# Refining a minibinder against the phosphatase SixA

SixA is a phosphohistidine phosphatase, an enzyme that removes phosphate from histidine side chains on other proteins. The version used here comes from the Bacteroidota/Chlorobiota group and may be one domain of a longer protein.

Target sequence: MKIYLIRHGEAIDHETNSVKSDEYRFLTIKGRMTTRKVAKNLKEELEAADKIFTSPLTRAVQTSEVIATSIKYKHDVEIANELKIGSSISQVIELIRLNADLNSIVLVGHEPMMGMLVGALSNKKDFYNFKKSGVCLIDFDVKKEHGVYKWFLNPKTLEHLS

The site mixes greasy and charged surface. Its apolar part is formed by the target's I89, P112, M113 and M116, all in helices, with Y128 on a nearby loop. Around it lie acidic residues (D13, E15, E111, D126) and basic ones (R7, R25, K132), so a binder needs both apolar side chains and well-placed charges.

Starting design, a 93-residue minibinder: MSRLYERLYEYFEENLKWVLENYSGNDSFSDDSDASEVMKIMSDLMEKYPEDTKESRRKFREDFRRRVKERFSDKLAKLFSYVLDNAFDELGF

In silico complex, binder last:
């Protein structure tokens, strides 16, 4: 199974507006533009995804919808509470297990979970540089519950780092 | 203590708790004393660098990395620095 881990794009912070809850922080213009560039760069890979799952937080939903629009995605973007801030790695692994018959999925979420998922799902431990709008590909064996880190797309340079 | 550092402390503490609960489930590479020690480092640095300036934030980060390298294993020092970097990143820095 191909798993695309995606960190949400750049969002506003609490100090720059009157947003009362972290849940409602939304993408900046730069966050939206960078996410669009990343999505277009990965169009063939991401449009082939059987499902896109997103954290319910506003900035994650916006990121996944920018991706979906940019690639003309043919399926729904689905909410997964397993991807919200405060969920566990075990819950995300269960989500993956429940979708074991799929060939490719996209998971849109947050740090520190995205960096921890690279370590939990692959041979690449201590992945502490998951940039906003960045994308990591993992080849995951659902039956063995381990996988191989393939690359990380740098959102600024659009280069694949292996 | 500035409003910046109160928010930094809250984000750091929340992220630290989450990471320690989800990091390497079976291996006890840290305990409650490690968490208490790094939270004390946070408090001490907030007193040492109290101003909301770019220079103060830079010195805070540098001194934090030095202190965690001195007190903890390489694995823990990297983890705590990652938690700090994420806390600053949540604040836009």
């Amino acid at each position: 199974m191909k798993i695309y881990l995606i960190r949400h794009g750049e969002a506003i912070d609490h100090e720059t507006n009157s947003v009362k809850s972290d849940e409602y922080r939304f993408l900046t213009i730069k966050g939206r533009m960078t996410t669009r560039k990343v999505a277009k760069n990965l169009k063939e890979e991401l449009e082939a995804a059987d499902k896109i799952f997103t954290s319910p937080l506003t900035r994650a939903v916006q990121t996944s919808e920018v991706i979906a629009t940019s690639i003309k995605y043919k399926h729904d973007v689905e909410i997964a509470n397993e991807l919200k801030i405060g969920s566990s790695i075990s819950q995300v692994i269960e989500l993956i297990r429940l979708n074991a018959d799929l060939n490719s999925i996209v998971l849109v979420g947050h740090e520190p979970m995205m960096g921890m998922l690279v370590g939990a799902l692959s041979n690449k431990k201590d992945f502490y540089n998951f940039k906003k709008s960045g994308v990591c590909l993992i080849d995951f064996d659902v039956k063995k519950e381990h996988g191989v880190y393939k690359w990380f797309l740098n959102p600024k340079t659009l280069e694949h780092l292996s | 203590m500035s409003r910046l550092y109160e928010r930094l402390y809250e984000y750091f503490e929340e992220n630290l708790k989450w990471v320690l609960e989800n990091y390497s489930g079976n291996d006890s590479f840290s305990d409650d004393s490690d968490a208490s020690e790094v939270m004390k480092i946070m408090s001490d640095l907030m007193e040492k660098y109290p101003e909301d300036t770019k220079e103060s934030r830079r010195k805070f980060r540098e001194d934090f990395r030095r202190r965690v390298k001195e007190r903890f294993s390489d694995k823990l020092a990297k983890l705590f620095s990652y938690v700090l970097d994420n806390a600053f990143d949540e604040l836009g820095f």

The binder meets this site mainly through its first and fourth helices. On helix 1, W18 lay against G86, I89, P112, M113 and M116 of the target, while the binder's R7 formed a salt bridge with E15. On helix 4, Y82 covered E111, P112, M116 and Y128, and D89 paired with the target's R7 and K132. Both the structures and the binding effects described here were computed, not measured, so every outcome is a prediction. Each round was compared with the template, meaning the best design up to that point.

1. The first round combined L79P+L91G, both on helix 4, and it ranked far worse, so the template was kept. In the template, L79 rested against the target's Y128, while L91 made only slight contact with D13. With both replacements in place, the model no longer positioned either residue with confidence. Proline fits poorly inside a helix, which may explain much of the damage, but the pair was not separated.

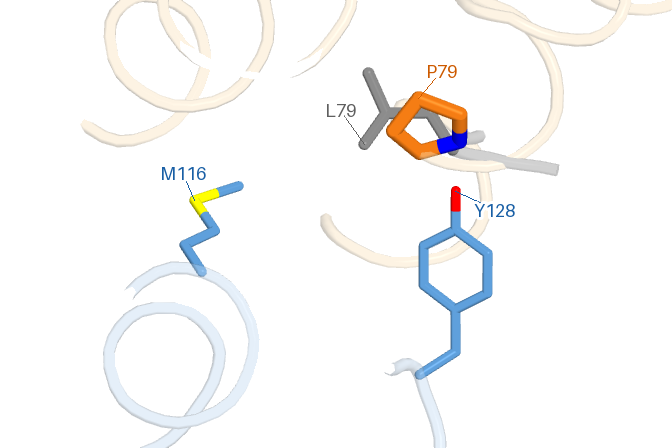
Close-up of L79P, with the old side chain in gray, the new one in orange and the target's M116 and Y128 in blue. Each close-up shows one of several predicted models, with close polar atoms joined by dashes; the description keeps to bonds found in a majority of the models.

2. Round two tested L4D+Y11Q on helix 1. It ranked about level with the template, which stayed in place. L4 had sat at the edge of the target's E15, and D4 put a second negative charge near that acid. Y11 had only grazed H14 and D22, and Q11 held no steady contact. The binder's R7 also lost its packing against H14. Since the original side chains contributed little contact, the small net effect is plausible.

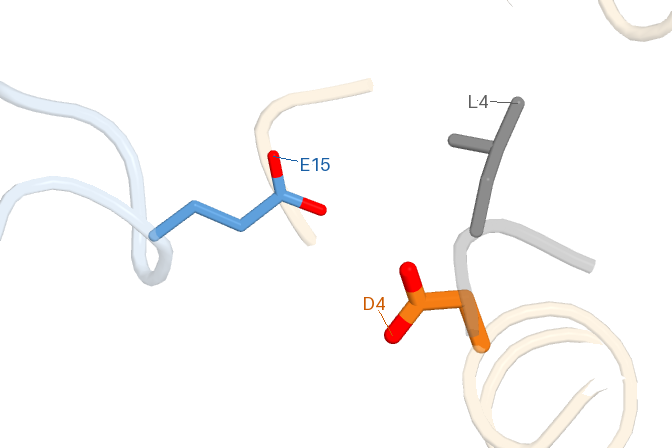
Close-up of L4D beside the target's E15.

3. The third round made one replacement, L79F, and its rank was essentially unchanged, so the template was not updated. F79 still lay against the target's Y128, as L79 had. Elsewhere, the binder's R7 lost its packing on H14, N22 lost its packing on I89, and Y23 lost a hydrogen bond to D126. Both side chains are apolar, which may be why the exchange was tolerated in this template.

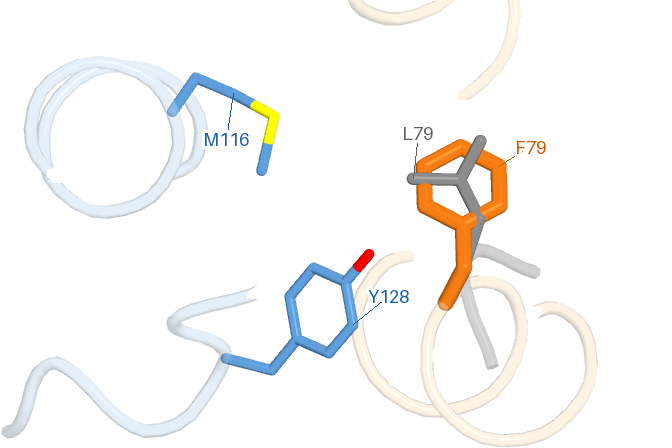
Close-up of L79F with the target's M116 and Y128.

4. Y82H+D89I, on helix 4, ranked far lower, and the template stayed. Y82 had packed against E111, P112, M116 and Y128, with hydrogen bonds to E111 and to the backbone of P112. D89 had paired with the target's R7 and K132. Neither new side chain was placed confidently. Isoleucine cannot replace the negative charge facing two basic residues, a likely part of the loss, though the round cannot divide the blame between the two positions.

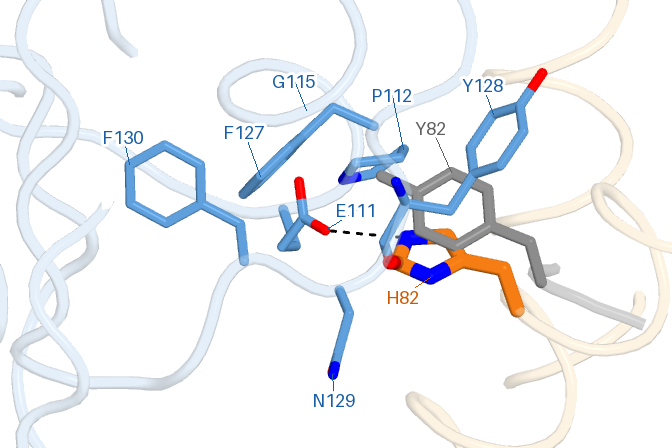
Close-up of Y82H with the target's E111, P112, G115, F127, Y128, N129 and F130.

5. N86V, also on helix 4, ranked better and became the new template. N86 had made only light contact with the target's R7, E111 and P112, whereas V86 packed against E111. Other contacts shifted too: the binder's R7 gained a salt bridge with D13 but lost its packing on H14, N15 settled against P112, and the backbone of D89 hydrogen-bonded to K132. A compact apolar side chain may simply suit this spot better than a polar amide.

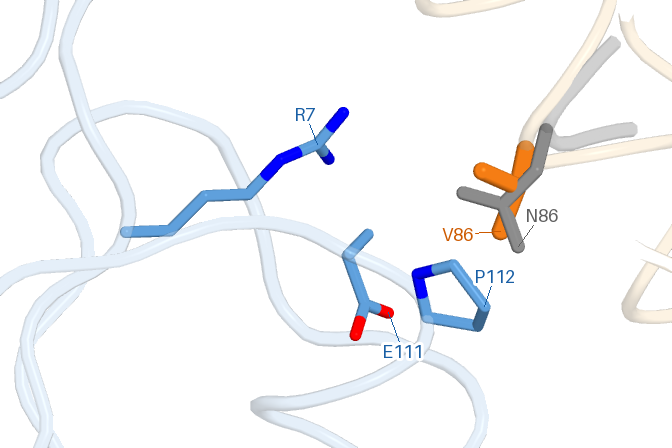
Close-up of N86V with the target's R7, E111 and P112.

6. Round six paired Y11H+V86R and was predicted to diminish binding greatly; the template was retained. H11 kept no steady contact, where Y11 had made only marginal ones. R86 still packed against E111 but now sat close to the target's R7, a like charge. N15 lost its contact with P112, D89 its backbone hydrogen bond to K132, and E90 its salt bridge with the target's R7. Repulsion between the two arginines is a reasonable suspect, although Y11H was changed at the same time.

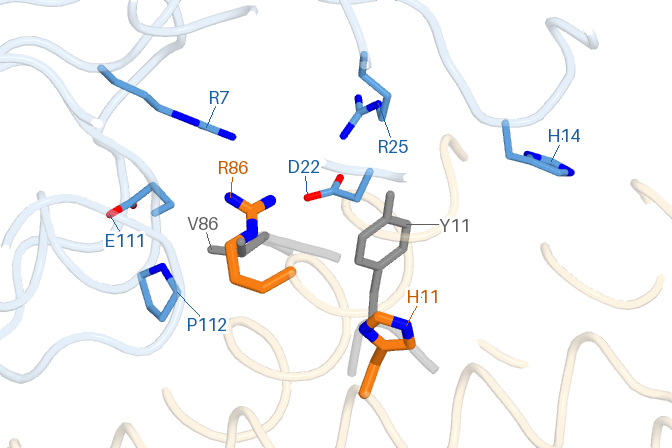
Close-up of V86R and Y11H with the target's R7, H14, D22, R25, E111 and P112.

7. D89Y was tested alone and ranked far worse, leaving the template as it was. D89 had formed a salt bridge with the target's R7, and its backbone had hydrogen-bonded to K132. The model could not place Y89 with confidence. The simplest inference is that an uncharged side chain cannot make up for the acid beside this basic patch.

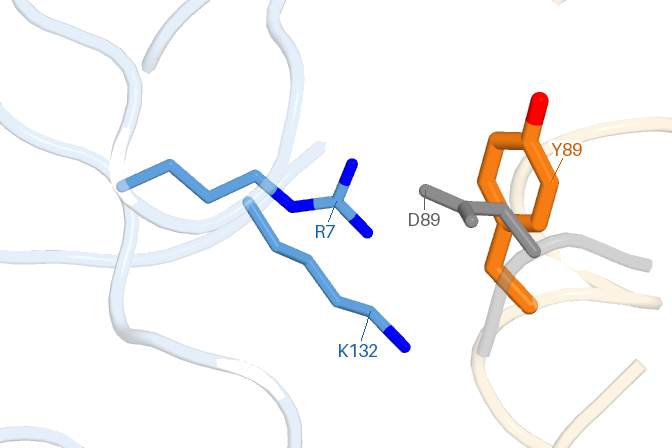
Close-up of D89Y with the target's R7 and K132.

8. With Y82S, the design again fell far down the ranking, and the template was unchanged. Y82 had reached E111, P112 and Y128, with hydrogen bonds to E111 and the backbone of P112. S82 kept only its packing against Y128, and N22 on helix 1 lost its contact with S88. Serine is probably too small to fill the space the tyrosine had covered.

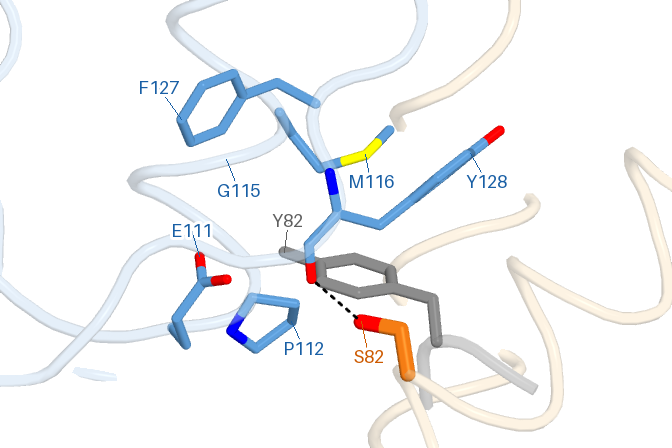
Close-up of Y82S with the target's E111, P112, G115, M116, F127 and Y128.

9. K78R, on helix 4, ranked about the same, so it was not carried forward. K78 had only brushed the target's Y128, while R78 packed against it and added a salt bridge with D126. Both residues are positively charged, which fits their near-equal standing. The extra contacts brought no predicted gain, and the model does not show why.

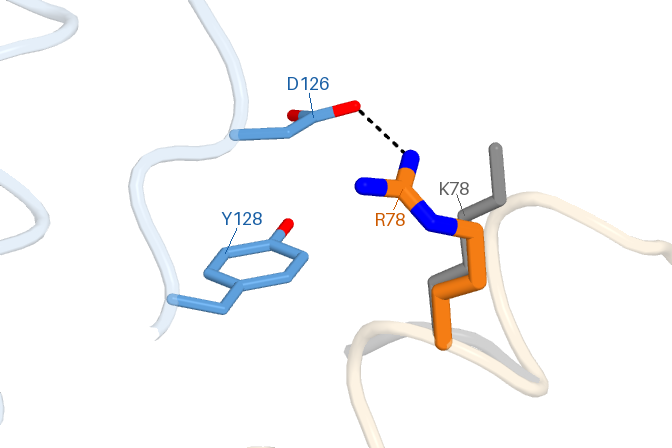
Close-up of K78R with the target's D126 and Y128.

10. W18N+V86R ranked far worse, and the template stood. W18 had spanned G86, I89, P112, M113 and M116 and hydrogen-bonded to the backbone of S87. N18 kept that hydrogen bond but packed only against I89 and M116. R86 again lay near the target's R7. The whole binder shifted: Y11 found new contacts with I85, E111 and P112, while the binder's R7 lost its salt bridges with D13 and E15. Asparagine is much smaller and more polar than tryptophan, so lost apolar cover probably contributed, but V86R may have as well.

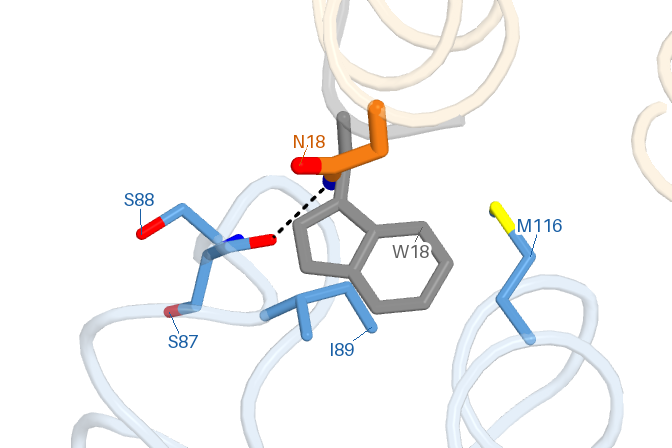
Close-up of W18N, with the old binder laid onto the new pose, beside the target's S87, S88, I89 and M116.

11. R7S+N15Y, both on helix 1, ranked worse and left the template in place. The binder's R7 had formed salt bridges with D13 and E15, whereas S7 made only faint contact with E15. Y15 packed against P112, as N15 had. Losing a positive charge opposite two acids is the likelier cause, though N15Y was never tested alone.

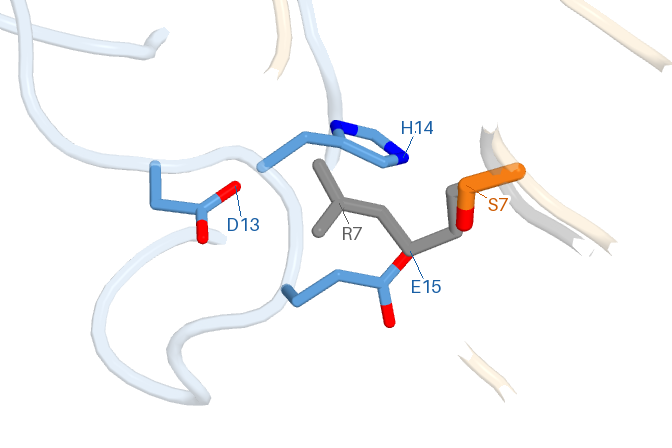
Close-up of R7S with the target's D13, H14 and E15.

12. N22H, on helix 1, was predicted to diminish binding, and the template did not change. N22 had packed against S88 and I89, and its side chain had hydrogen-bonded to the backbone of I89. H22 touched I89 and M116 but lacked that hydrogen bond. The binder's R7 also lost its salt bridge with D13. The missing polar contact may account for the lower rank.

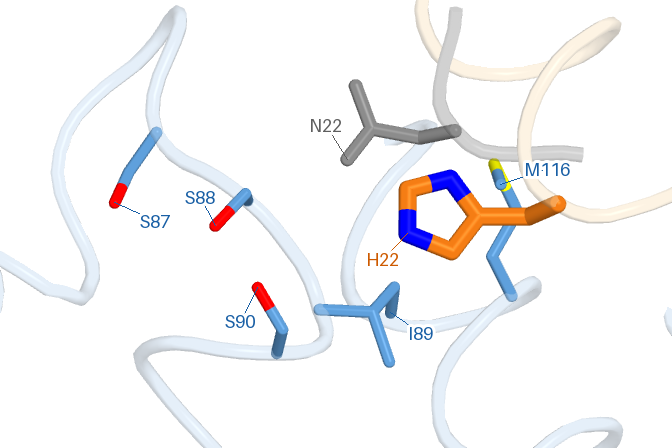
Close-up of N22H with the target's S87, S88, I89, S90 and M116.

13. L79F returned, now in a template carrying V86, and ranked far worse; the template held. F79 still packed against the target's Y128, but the binder shifted and its R7 lost its contacts with D13 and E15. The larger ring may be harder to accommodate in this version of the interface, since the same replacement had made little difference in the starting design.

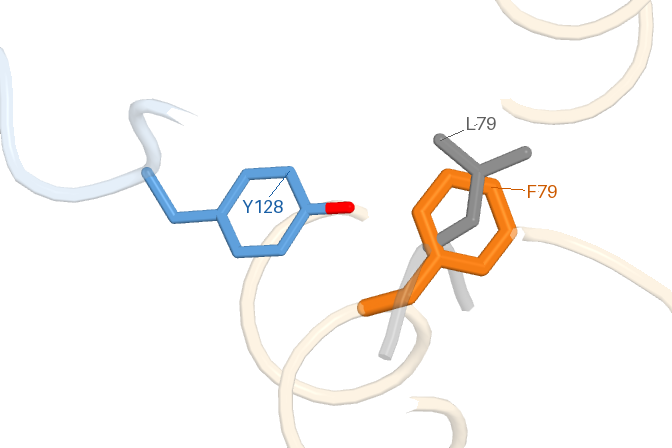
Close-up of L79F with the target's Y128.

14. Y11Q+L16V, both on helix 1, ranked better and became the new template. Y11 had made only passing contact with H14, D22 and R25, and Q11 made none that lasted. Position 16 had no steady target contact before or after. The contacts therefore do not explain the improvement, and neither replacement can be credited alone.

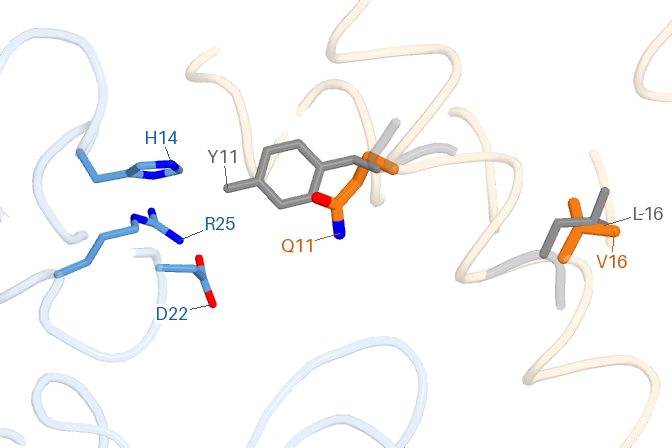
Close-up of Y11Q and L16V with the target's H14, D22 and R25.

15. L79F+L91F ranked far lower, and the template was kept. F79 remained against Y128, F91 gained packing on H14, and V19 gained contact with M116. In exchange, R3 lost its salt bridge with E15, and the binder's R7 lost its salt bridge with D13. The added aromatic contacts evidently did not compensate, perhaps because those charge pairs mattered more.

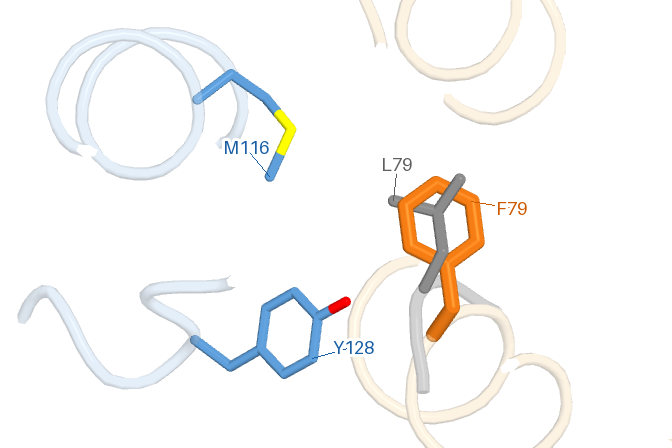
Close-up of L79F with the target's M116 and Y128.

16. L79F by itself also ranked far worse in this template, which stayed put. F79 now made only slight contact with Y128, and K78 lost its packing there. The binder's R7 moved onto H14 but gave up its salt bridge with D13, R3 lost its pairing with E15, and D52 came close to that same acid. Phenylalanine's extra bulk is again a plausible cause.

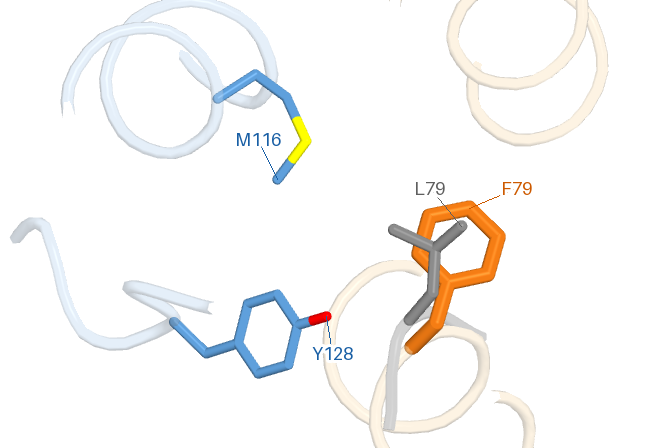
Close-up of L79F with the target's M116 and Y128.

17. L79K+V86I ranked far worse, so the template was not replaced. K79 exchanged packing against Y128 for a salt bridge with D126, while I86 packed against both E111 and P112. The binder shifted, with E90 reaching H8 and R59 and F93 reaching H14, but R3 and the binder's R7 lost their salt bridges with the target's acids. Putting a charge where leucine had been apolar may have hurt, though V86I cannot be cleared.

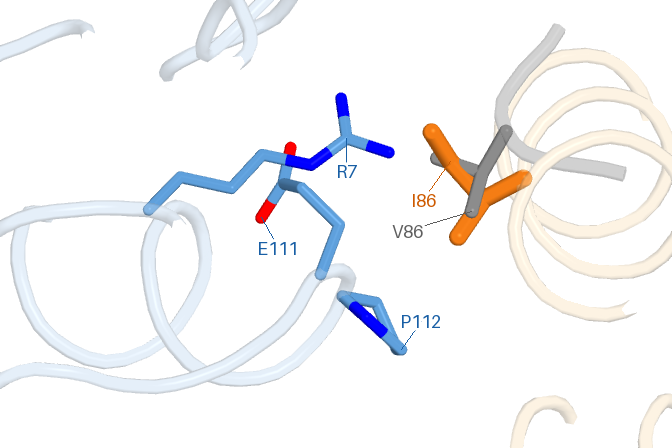
Close-up of V86I with the target's R7, E111 and P112.

The best design was therefore the one from round 14, which carries N86V, Y11Q and L16V and ranked far better than the starting design.

Final design: MSRLYERLYEQFEENVKWVLENYSGNDSFSDDSDASEVMKIMSDLMEKYPEDTKESRRKFREDFRRRVKERFSDKLAKLFSYVLDVAFDELGF

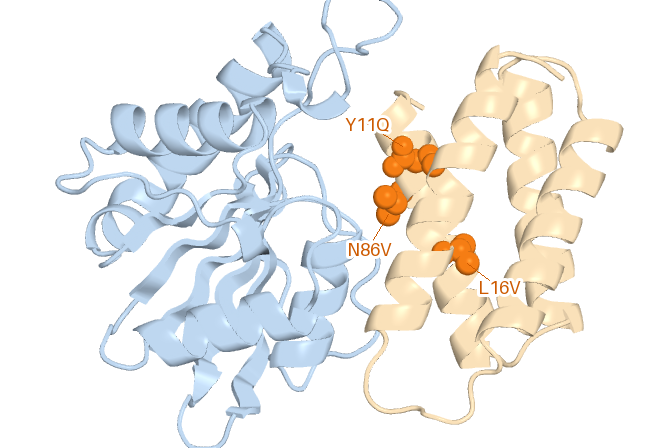
The whole final complex, with the target in pale blue, the binder in pale orange and the side chains that differ from the start shown as orange spheres.

The predictions favor a binder that covers the apolar patch and matches the charges around it. Y82 looks central: serine alone was costly there, and histidine failed alongside D89I. W18 offers broad apolar cover, though its only replacement came with V86R. N22 appears to need its side-chain amide near I89. At position 89 an acid suits the target's R7 and K132, and tyrosine alone was costly.

On the acidic side, the binder's R7 faces D13 and E15, and R3 also pairs with E15; a positive charge seems best kept at position 7, with some doubt because R7S was paired. At 78, lysine and arginine ranked alike. At 79, leucine is the safest choice: phenylalanine was neutral only in the starting design, while proline and lysine failed in combinations. At 86, valine improved on asparagine, and arginine is best avoided near the target's R7, though it was tested only in pairs. Positions 11 and 16 can change with little loss of contact, but why their joint replacement helped remains unexplained.